Edits to a minibinder against Mytilus oncoprotein-induced transcript 3 protein-like

The target is oncoprotein-induced transcript 3 protein-like, from Mytilus.

Target sequence: IQDPCNVYRSVNDAEKRSTGFYVDWTVDDPISDEILEEDWYRFFSDNGDDMPTSPPGIMNCGTINPLWLNGTLPTFVDGNMTAIACMQTNNSVCEQSYNIVIRNCDGYYVYHLPPSTSNSSYCFGSGPVKCPHEMSSETETLSRLQFCQND

Starting binder sequence: QKLSIKQQFKLHKQHPIDVMDEYLENGGTFSPENQKLYDDLKSLKDSLLSDSDDDDGDGGTVSVNTIIKYLILYFEVQKKVREEKKKKKKQ

Structure prediction before any mutation:
């Protein structure tokens, strides 16, 4: 049995999965974890890797229907903790629930995640989206650049 | 400071219509359910969006749930249109 803290799939550049990333449908492609293969994942983001523990609101986390943790995150001594993720829709903070497993790896979390429903995605991290370090095209990120002010 | 979904849709609804029109002009098709959504969206008048900025049972206006259905269709079509453009560039 392999330790999920050392054997996981990496999701790089997961900044759009934060509770602070509201989908602007005129320019963004919303994330959907419908095609996610069930496995252990680690999410790499400047916004953090903790699942929110309260409903973030629809259109947040880079998706239409965000999945949030109905419960608390484990401490590192809790081991592999079973948990419930809730899918928030316009009609309910928990339209559907999912059984997940969370492991605190003392400095980062790893998550065992099943695929979600279409037009939904797991949330990771909080607060405003970090400003891009590279100069992005003016049309793709202009509204977010106004928020972040680059010199 | 952020506009509601309904307000944003009122301002920008022509864009998803244009994307769907292009999809159909290039040979795309819809399921019967999506065809009805497209037909309803195409015939949607600003008056049905401008009577209320709320989704609180203002009769005769479009609900937020309906707008979400339009947006879901738009995202599906936009993905297909973008994928077709990528294929043409590779050719």
């Amino acid at each position: 049995i392999q330790d999920p803290c050392n054997v996981y799939r990496s999701v790089n550049d997961a900044e759009k999965r934060s509770t602070g990333f509201y989908v602007d449908w005129t320019v963004d492609d919303p994330i959907s974890d419908e095609i996610l293969e069930e496995d252990w994942y680690r999410f790499f983001s400047d916004n953090g890797d903790d699942m929110p523990t309260s409903p973030p609101g629809i259109m947040n986390c880079g998706t239409i229907n965000p999945l949030w943790l109905n419960g608390t995150l484990p401490t590192f001594v809790d081991g592999n903790m079973t948990a419930i993720a809730c899918m928030q829709t316009n009609n309910s903070v928990c339209e559907q629930s999912y059984n997940i497993v969370i492991r605190n790896c003392d400095g980062y979390y790893v998550y065992h995640l099943p695929p979600s429903t279409s037009n939904s995605s797991y949330c990771f991290g909080s607060g405003p989206v970090k400003c891009p370090h590279e100069m992005s095209s003016e049309t793709e990120t202009l509204s977010r650049l106004q928020f972040c002010q680059n010199d | 400071q952020k506009l509601s979904i309904k307000q944003q849709f009122k301002l920008h609804k022509q864009h998803p219509i244009d994307v769907m029109d292009e999809y159909l002009e290039n040979g795309g098709t819809f399921s019967p359910e999506n065809q009805k959504l497209y037909d309803d969206l195409k015939s949607l008048k600003d008056s049905l969006l401008s009577d209320s900025d709320d989704d609180d049972g203002d009769g005769g206006t479009v609900s937020v749930n309906t707008i979400i259905k339009y947006l879901i269709l738009y995202f599906e079509v936009q993905k297909k249109v973008r994928e077709e453009k990528k294929k043409k560039k590779k050719q």

All structures and effects on binding described here are computed predictions, and none comes from a laboratory measurement.

The first variant changes Ile68 to His in helix 3 of the starting binder, which makes predicted binding weaker. The isoleucine only grazes target Ile58, Ile64 and Asn90, whereas the histidine hydrogen bonds to target Tyr22 and rests against Ile58 and Met59. The binder shifts, however. Its Lys79 gains a salt bridge to target Glu34 and its Ile72 moves from target Asn119 to Ile64, while its Asn65 loses a hydrogen bond to target Asn91 and its Tyr74 leaves target Trp25. The new contacts apparently do not repay those losses, and the starting design remains the running best.

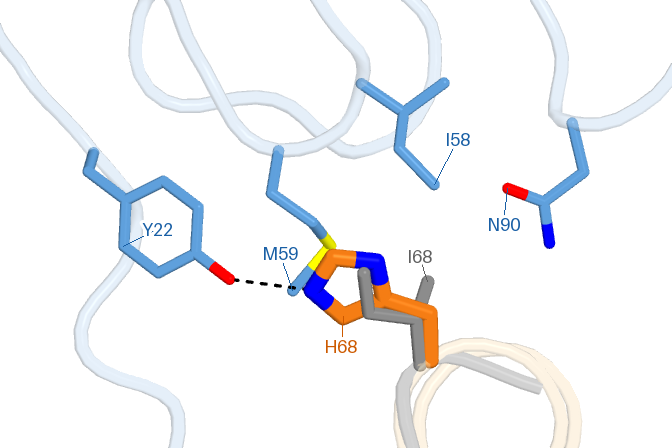
Ile68 to His, with the old binder laid onto the new pose, the old side chain in gray, the new one in orange, and target Tyr22, Ile58, Met59 and Asn90 in blue. The close-ups each come from a single predicted structure, whose polar contacts are dashed; a bond that most other predictions lack is treated as absent in the text.

Following Gln8 to Phe in helix 1 and Phe75 to His in helix 3, the target is predicted to be bound far worse than by the running best. Before the edits, Gln8 hydrogen bonds to target Trp25, and Phe75 sits against target Trp25, Pro30 and Ile64. The variant cannot be placed reliably on the target, so its contacts are unknown. A smaller, more polar ring may suit that hydrophobic patch poorly, but position 8 also loses its hydrogen-bonding side chain, and either edit could be responsible. Both are dropped.

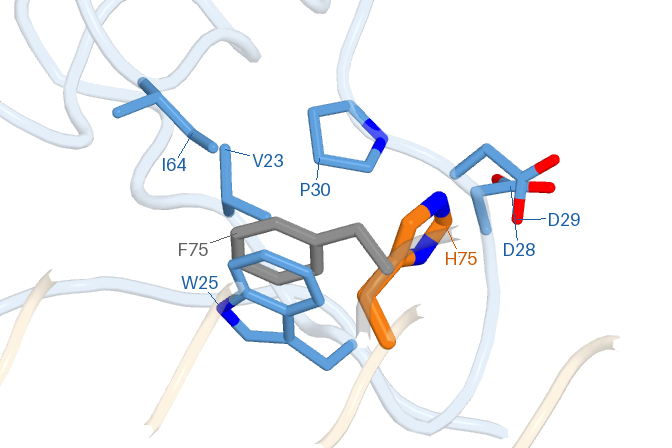
Phe75 to His, with target Trp25, Pro30, Ile64 and neighboring residues.

Lys2 to Arg, in the N-terminal loop, together with Phe75 to Asp, is a predicted loss for binding. The lysine lies against target Tyr22, while the arginine hydrogen bonds to target Asn60 and the backbone of Thr19. Asp75 gives up the contacts of the phenyl ring and only brushes target Asn119. The binder settles differently, with its Leu71 reaching target Met59. Replacing an aromatic ring with a short, charged group beside nonpolar surface is a plausible cause, although the edits are not separated. Neither is kept.

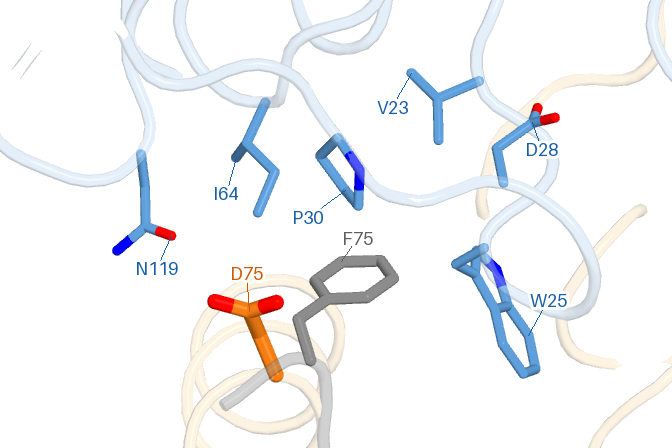
Phe75 to Asp, with target residues including Trp25, Pro30, Ile64 and Asn119.

Combining Ile72 to Thr and Arg82 to Gln, both in helix 3, is expected to strongly disfavor complex formation relative to the running best. Ile72 leans on target Asn119, but the smaller threonine hardly reaches it or target Ile64. Arg82 forms a salt bridge with target Asp29, which a neutral glutamine cannot preserve, and only a faint contact remains. Binder Tyr74 also comes away from target Trp25. Packing and charge pairing are lost together, so their shares of the cost are unknown. The running best is unchanged.

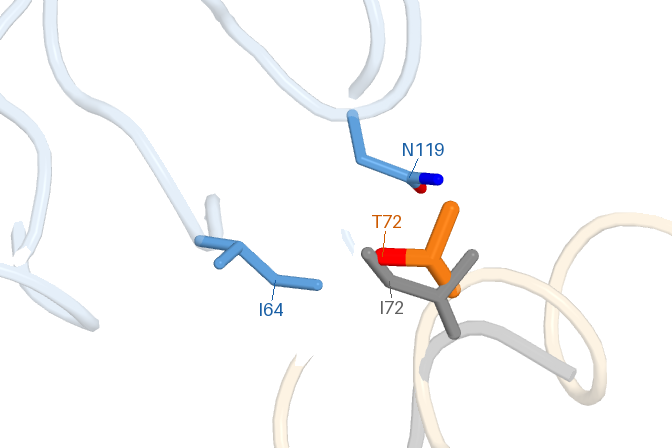
Ile72 to Thr, with target Ile64 and Asn119.

In the variant with Gln78 to Arg and Lys85 to Arg, both in helix 3, the modelled bond with the target is stronger than in the running best. Gln78 only skims target Asp29. Arg78 forms a salt bridge with it and hydrogen bonds to the backbone of target Trp25, Thr26 and Asp28. Arginine probably suits such a loop because its positively charged tip can donate hydrogen bonds in several directions. Binder His15 also comes to rest on target Thr26. Position 85 has no lasting target contact with either side chain, so the contacts point toward position 78, though this variant does not isolate it. Both edits are carried forward.

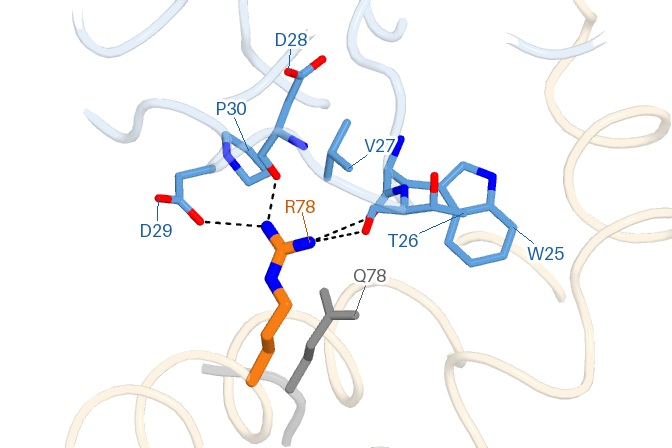
Gln78 to Arg, with the target loop from Trp25 to Pro30.

Ile72 to Met makes computed binding weaker than in the running best. The methionine keeps the contact with target Asn119 and adds one with target Ile64, so the contacts alone do not explain the result. One possibility is that a flexible methionine costs more to hold in place than a compact, branched isoleucine. Ile72 stays.

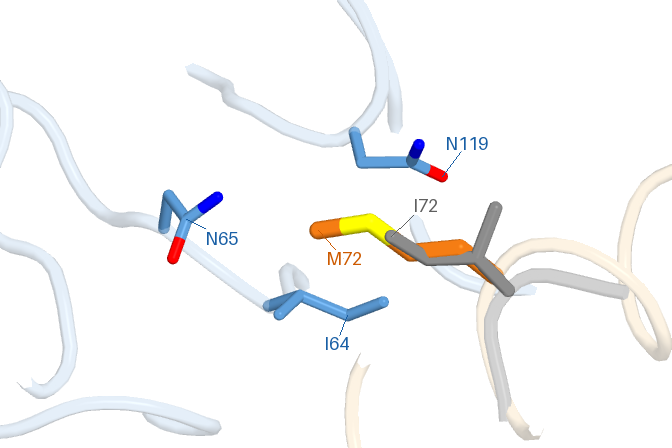
Ile72 to Met, with the target's Ile64, Asn65 and Asn119.

With Ser4 to Val in the N-terminal loop and Leu71 to Phe in helix 3, the target is expected to be bound worse than by the running best. The serine scarcely meets target Tyr22, while the valine fits against target Tyr22 and Asn150. Phe71 retains the leucine's contact with target Trp25 and extends to Met59. These added contacts do not account for a loss. The bulkier ring might fit awkwardly, or valine might restrict the loop, and both edits are set aside.

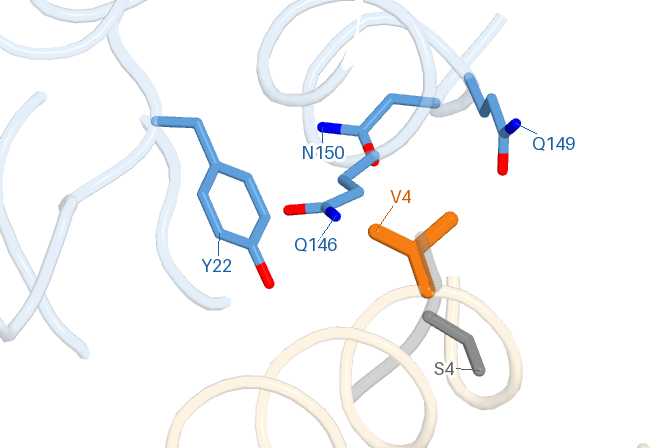
Ser4 to Val, with target Tyr22, Gln146, Gln149 and Asn150.

Lys2 to Leu, paired with Asn65 to Asp in helix 3, amounts to little change in predicted binding. Leucine lies against target Tyr22 as lysine does and also reaches target Phe147. Aspartate, close to asparagine in size and shape, maintains hydrogen bonds to target Asn90 and Asn91. Each replacement seems able to do the job of the original, but neither is adopted.

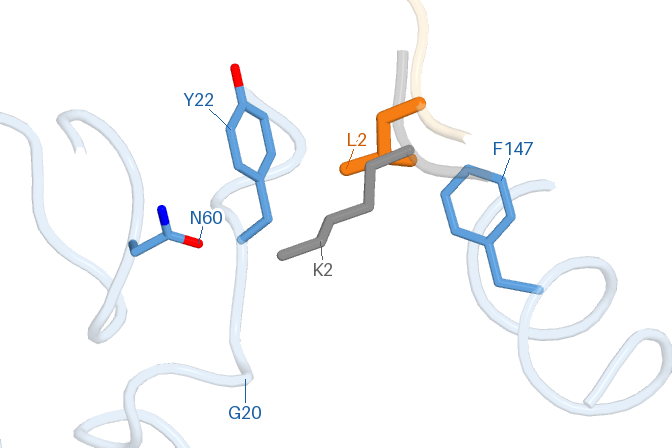
Lys2 to Leu, with target Gly20, Tyr22, Asn60 and Phe147.

Gln1 to Ser is predicted to leave complex formation essentially unaffected. Neither side chain makes a persistent target contact from this end of the binder. Binder His15 loses its contact with target Thr26 at no evident cost, which suggests that this contact contributes little. The running best keeps Gln1.

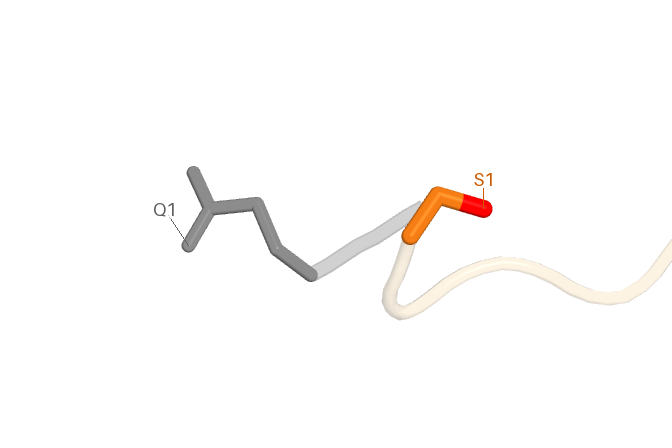
Gln1 to Ser, with no target residue near enough to be drawn.

In the Lys2 to Glu variant, the computed bond with the target is about as strong as in the running best. The edit reverses the charge and gives up the lysine's contact with target Tyr22 without forming a stable replacement. Neither that contact nor a positive charge here appears necessary. The edit is not carried forward.

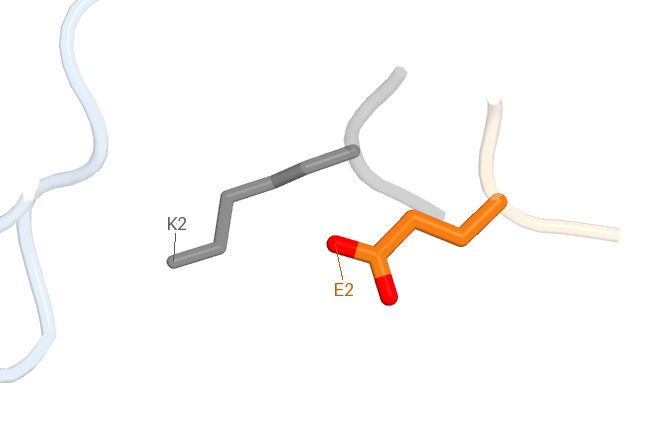
Lys2 to Glu, with the old binder laid onto the new pose and no target residue within drawing range.

Asn65 to Asp with Leu71 to Asn makes predicted binding far weaker. In the running best, Asn65 hydrogen bonds to target Asn90 and Asn91, and Leu71 presses against target Trp25. The variant yields no dependable arrangement of the complex to compare with this. Since Asp65 is tolerated alongside Lys2 to Leu, suspicion falls on Asn71, whose polar amide would be a poor substitute for leucine against a tryptophan ring. That remains an inference, and both edits are discarded.

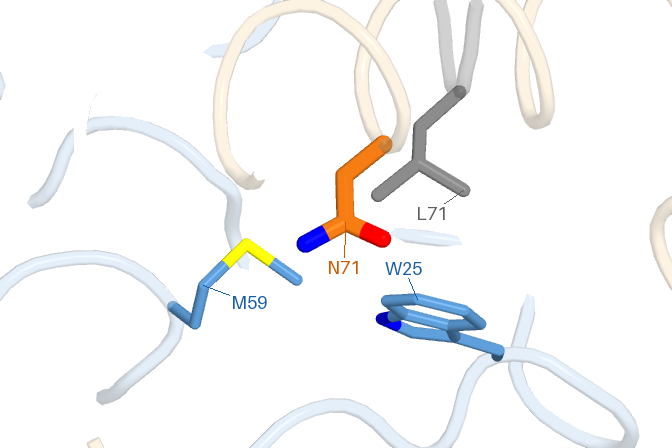
Leu71 to Asn, with target Trp25 and Met59.

After Leu3 to Tyr and Ser4 to Gly, the target is predicted to be bound about as well as by the running best. Both original loop residues make only glancing contact with target Tyr22, and neither replacement engages the target consistently. Binder Gln8 gains a hydrogen bond to target Asp24, while binder His15 slips off target Thr26. These loop side chains seem to contribute little, and the running best stays as it is.

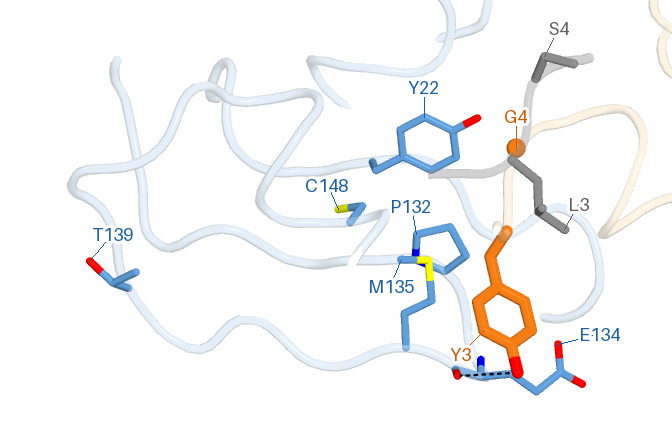
Leu3 to Tyr and Ser4 to Gly, with target Tyr22, Pro132, Glu134, Met135, Thr139 and Cys148.

Lys2 to Pro is close to a non-event for modelled binding. Proline rests against target Tyr22 much as lysine does. That leucine, glutamate and now a rigid proline are all tolerated suggests a permissive loop position. The edit is not kept.

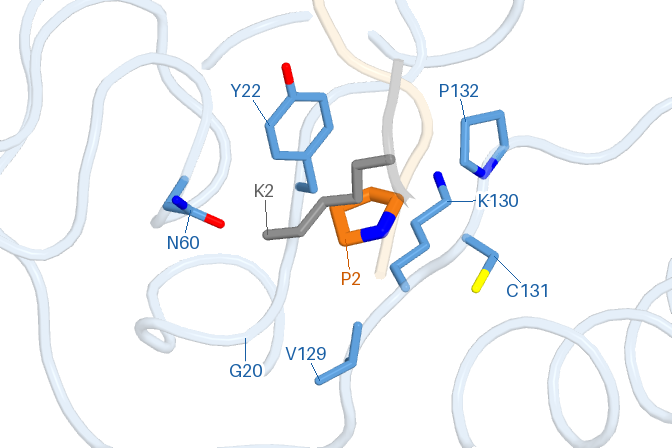
Lys2 to Pro, with target residues including Gly20, Tyr22, Asn60 and Pro132.

Gln8 to Arg, in helix 1, is predicted to favor complex formation relative to the running best. The glutamine both hydrogen bonds to target Trp25 and lies against it. The arginine gives up that hydrogen bond but spans target Tyr22 and Trp25, and binder Ile68 gains contact with target Ile58. Arginine's long chain and flat, charged end are well suited to aromatic surfaces, which may explain the benefit. As the only edit in this variant, Arg8 takes the credit and joins the running best.

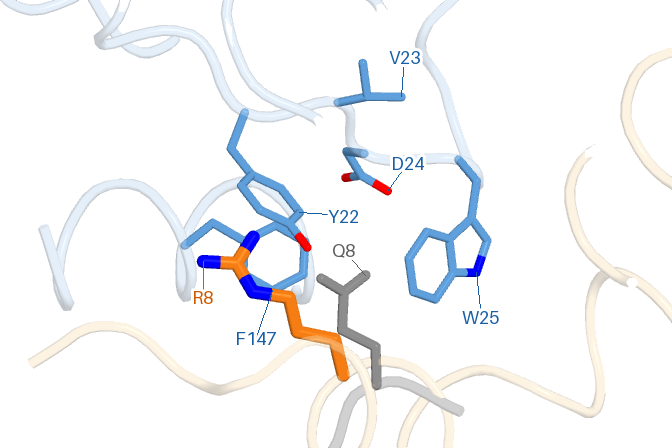
Gln8 to Arg, with target Tyr22, Val23, Asp24, Trp25 and Phe147.

In the variant with Ile72 to Thr and Arg78 to Tyr, the modelled bond with the target is far weaker than in the running best. Threonine again trades the isoleucine's packing against target Asn119 for faint contact with it and target Ile64. Tyrosine merely grazes target Val27 and Asp29, whereas the arginine supplies a salt bridge to Asp29 and hydrogen bonds to the backbone of target Trp25 and Asp28. An uncharged ring presumably cannot replace that network. Binder Ile68 also comes away from target Ile58. Both variants containing Thr72 also remove an arginine paired with target Asp29, so the cost cannot be assigned to one edit. Neither edit is retained.

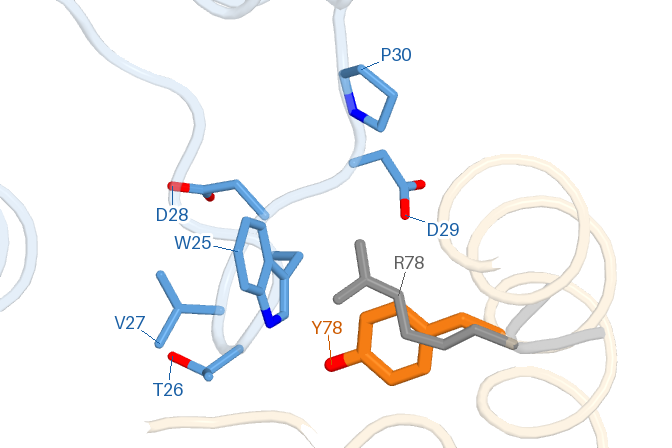
Arg78 to Tyr, with the target loop from Trp25 to Pro30.

Pro16 to Phe in helix 1, with Leu48 to Gln in a loop, makes predicted binding stronger. Proline and phenylalanine both contact target Trp25, while position 48 has no sustained target contact before or after. Binder Ile5 gains contact with target Ile58, binder Leu71 with target Met59, and binder Arg78 regains its hydrogen bond to the target Thr26 backbone. Binder Phe9, Asn65 and Ile68 lose packing against target Trp25, Asn90 and Ile58, respectively. Phenylalanine may offer the tryptophan a broader face and suit the helix better, though an indirect effect of Gln48 cannot be excluded. Both edits enter the running best.

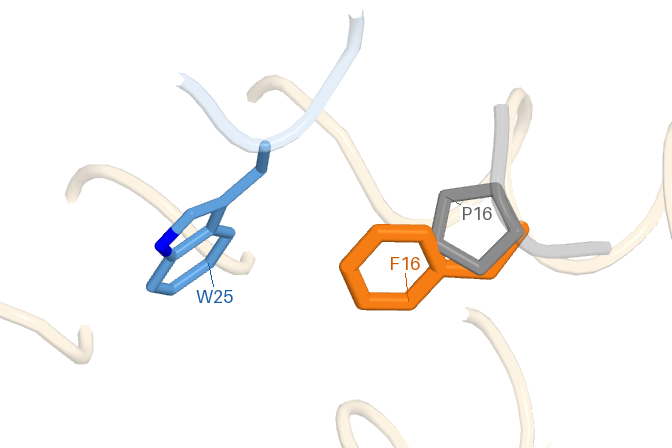
Pro16 to Phe, with target Trp25.

Following Tyr74 to Glu in helix 3, the target is expected to be bound worse than by the running best. Tyrosine lies against target Trp25 and hydrogen bonds to its backbone, whereas glutamate hardly reaches it. Binder Arg78 loses its salt bridge to target Asp29, and binder Ile68 leaves target Asn90. New contacts from binder His12, Ile67 and Ile72 to target Thr26, Trp25 and Ile64, respectively, apparently do not compensate. A negative charge may also be unwelcome near this acidic target loop. Tyr74 stays.

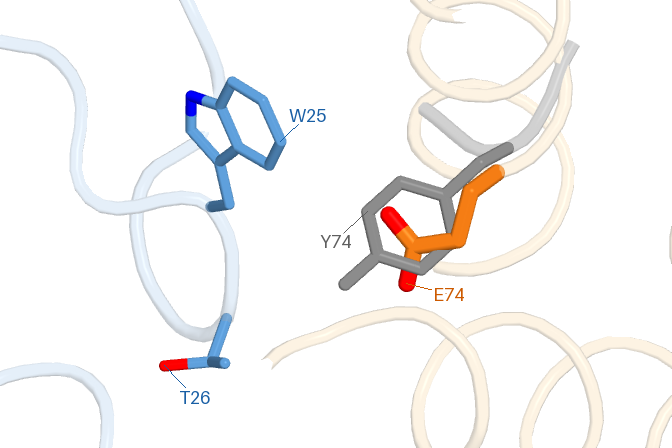
Tyr74 to Glu, with target Trp25 and Thr26.

Arg85 to Ala is essentially neutral for computed binding. Neither residue holds a contact with the target, and the edit is not adopted. That the arginine can be removed supports the reading that Arg78 supplies the earlier gain from Gln78 to Arg and Lys85 to Arg.

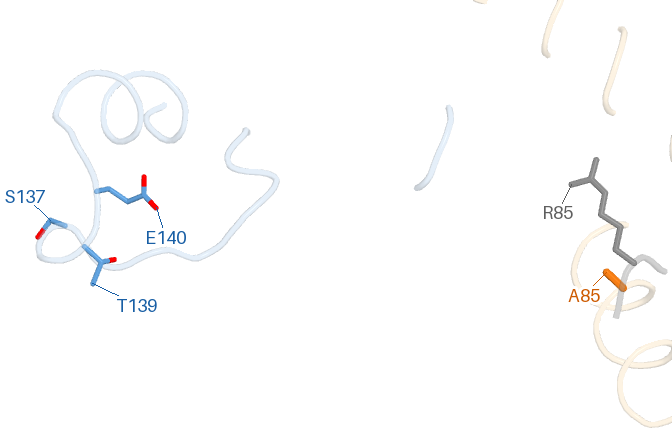
Arg85 to Ala, with target Ser137, Thr139 and Glu140.

The overall best design carries Gln8 to Arg, Pro16 to Phe, Leu48 to Gln, Gln78 to Arg and Lys85 to Arg. It is predicted to bind far better than the starting design, and its interface is modelled with confidence.

Final binder sequence: QKLSIKQRFKLHKQHFIDVMDEYLENGGTFSPENQKLYDDLKSLKDSQLSDSDDDDGDGGTVSVNTIIKYLILYFEVRKKVREERKKKKKQ

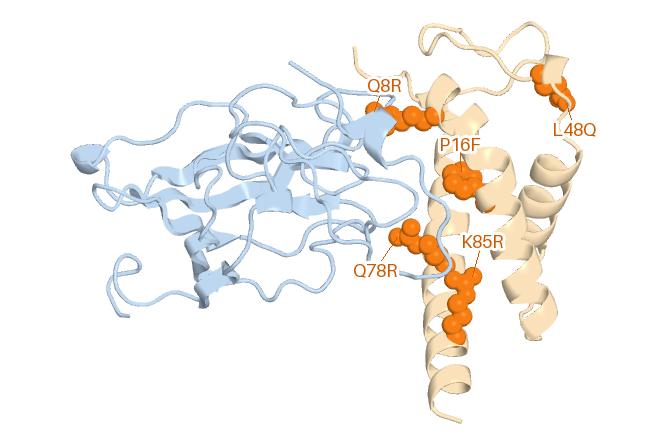
The whole final complex, with the target in pale blue, the binder in pale orange and the side chains that differ from the start as orange spheres.

The predictions favor a binder that surrounds target Trp25. Helix 1 does so with His12, Phe16 and Arg8, which in the final design also rests on and hydrogen bonds to target Tyr22. Helix 3 supplies an aliphatic Leu71, a Tyr74 that combines packing with a backbone hydrogen bond, and a hydrophobic Phe75 that also covers target Pro30 and Ile64. Target Asp29 is best met by binder Arg78 and Arg82, with Arg78 also gripping the loop's backbone. Binder Ile72 is favored against target Asn119, and asparagine or aspartate at binder position 65 can hydrogen bond to target Asn90 and Asn91. Binder positions 1 to 3 and 85 appear permissive. The predictions argue against His68, Met72 and Glu74 in the binder and, from combined edits only, against Thr72, Phe71, polar replacements at positions 71 and 75, and removing either arginine that pairs with target Asp29.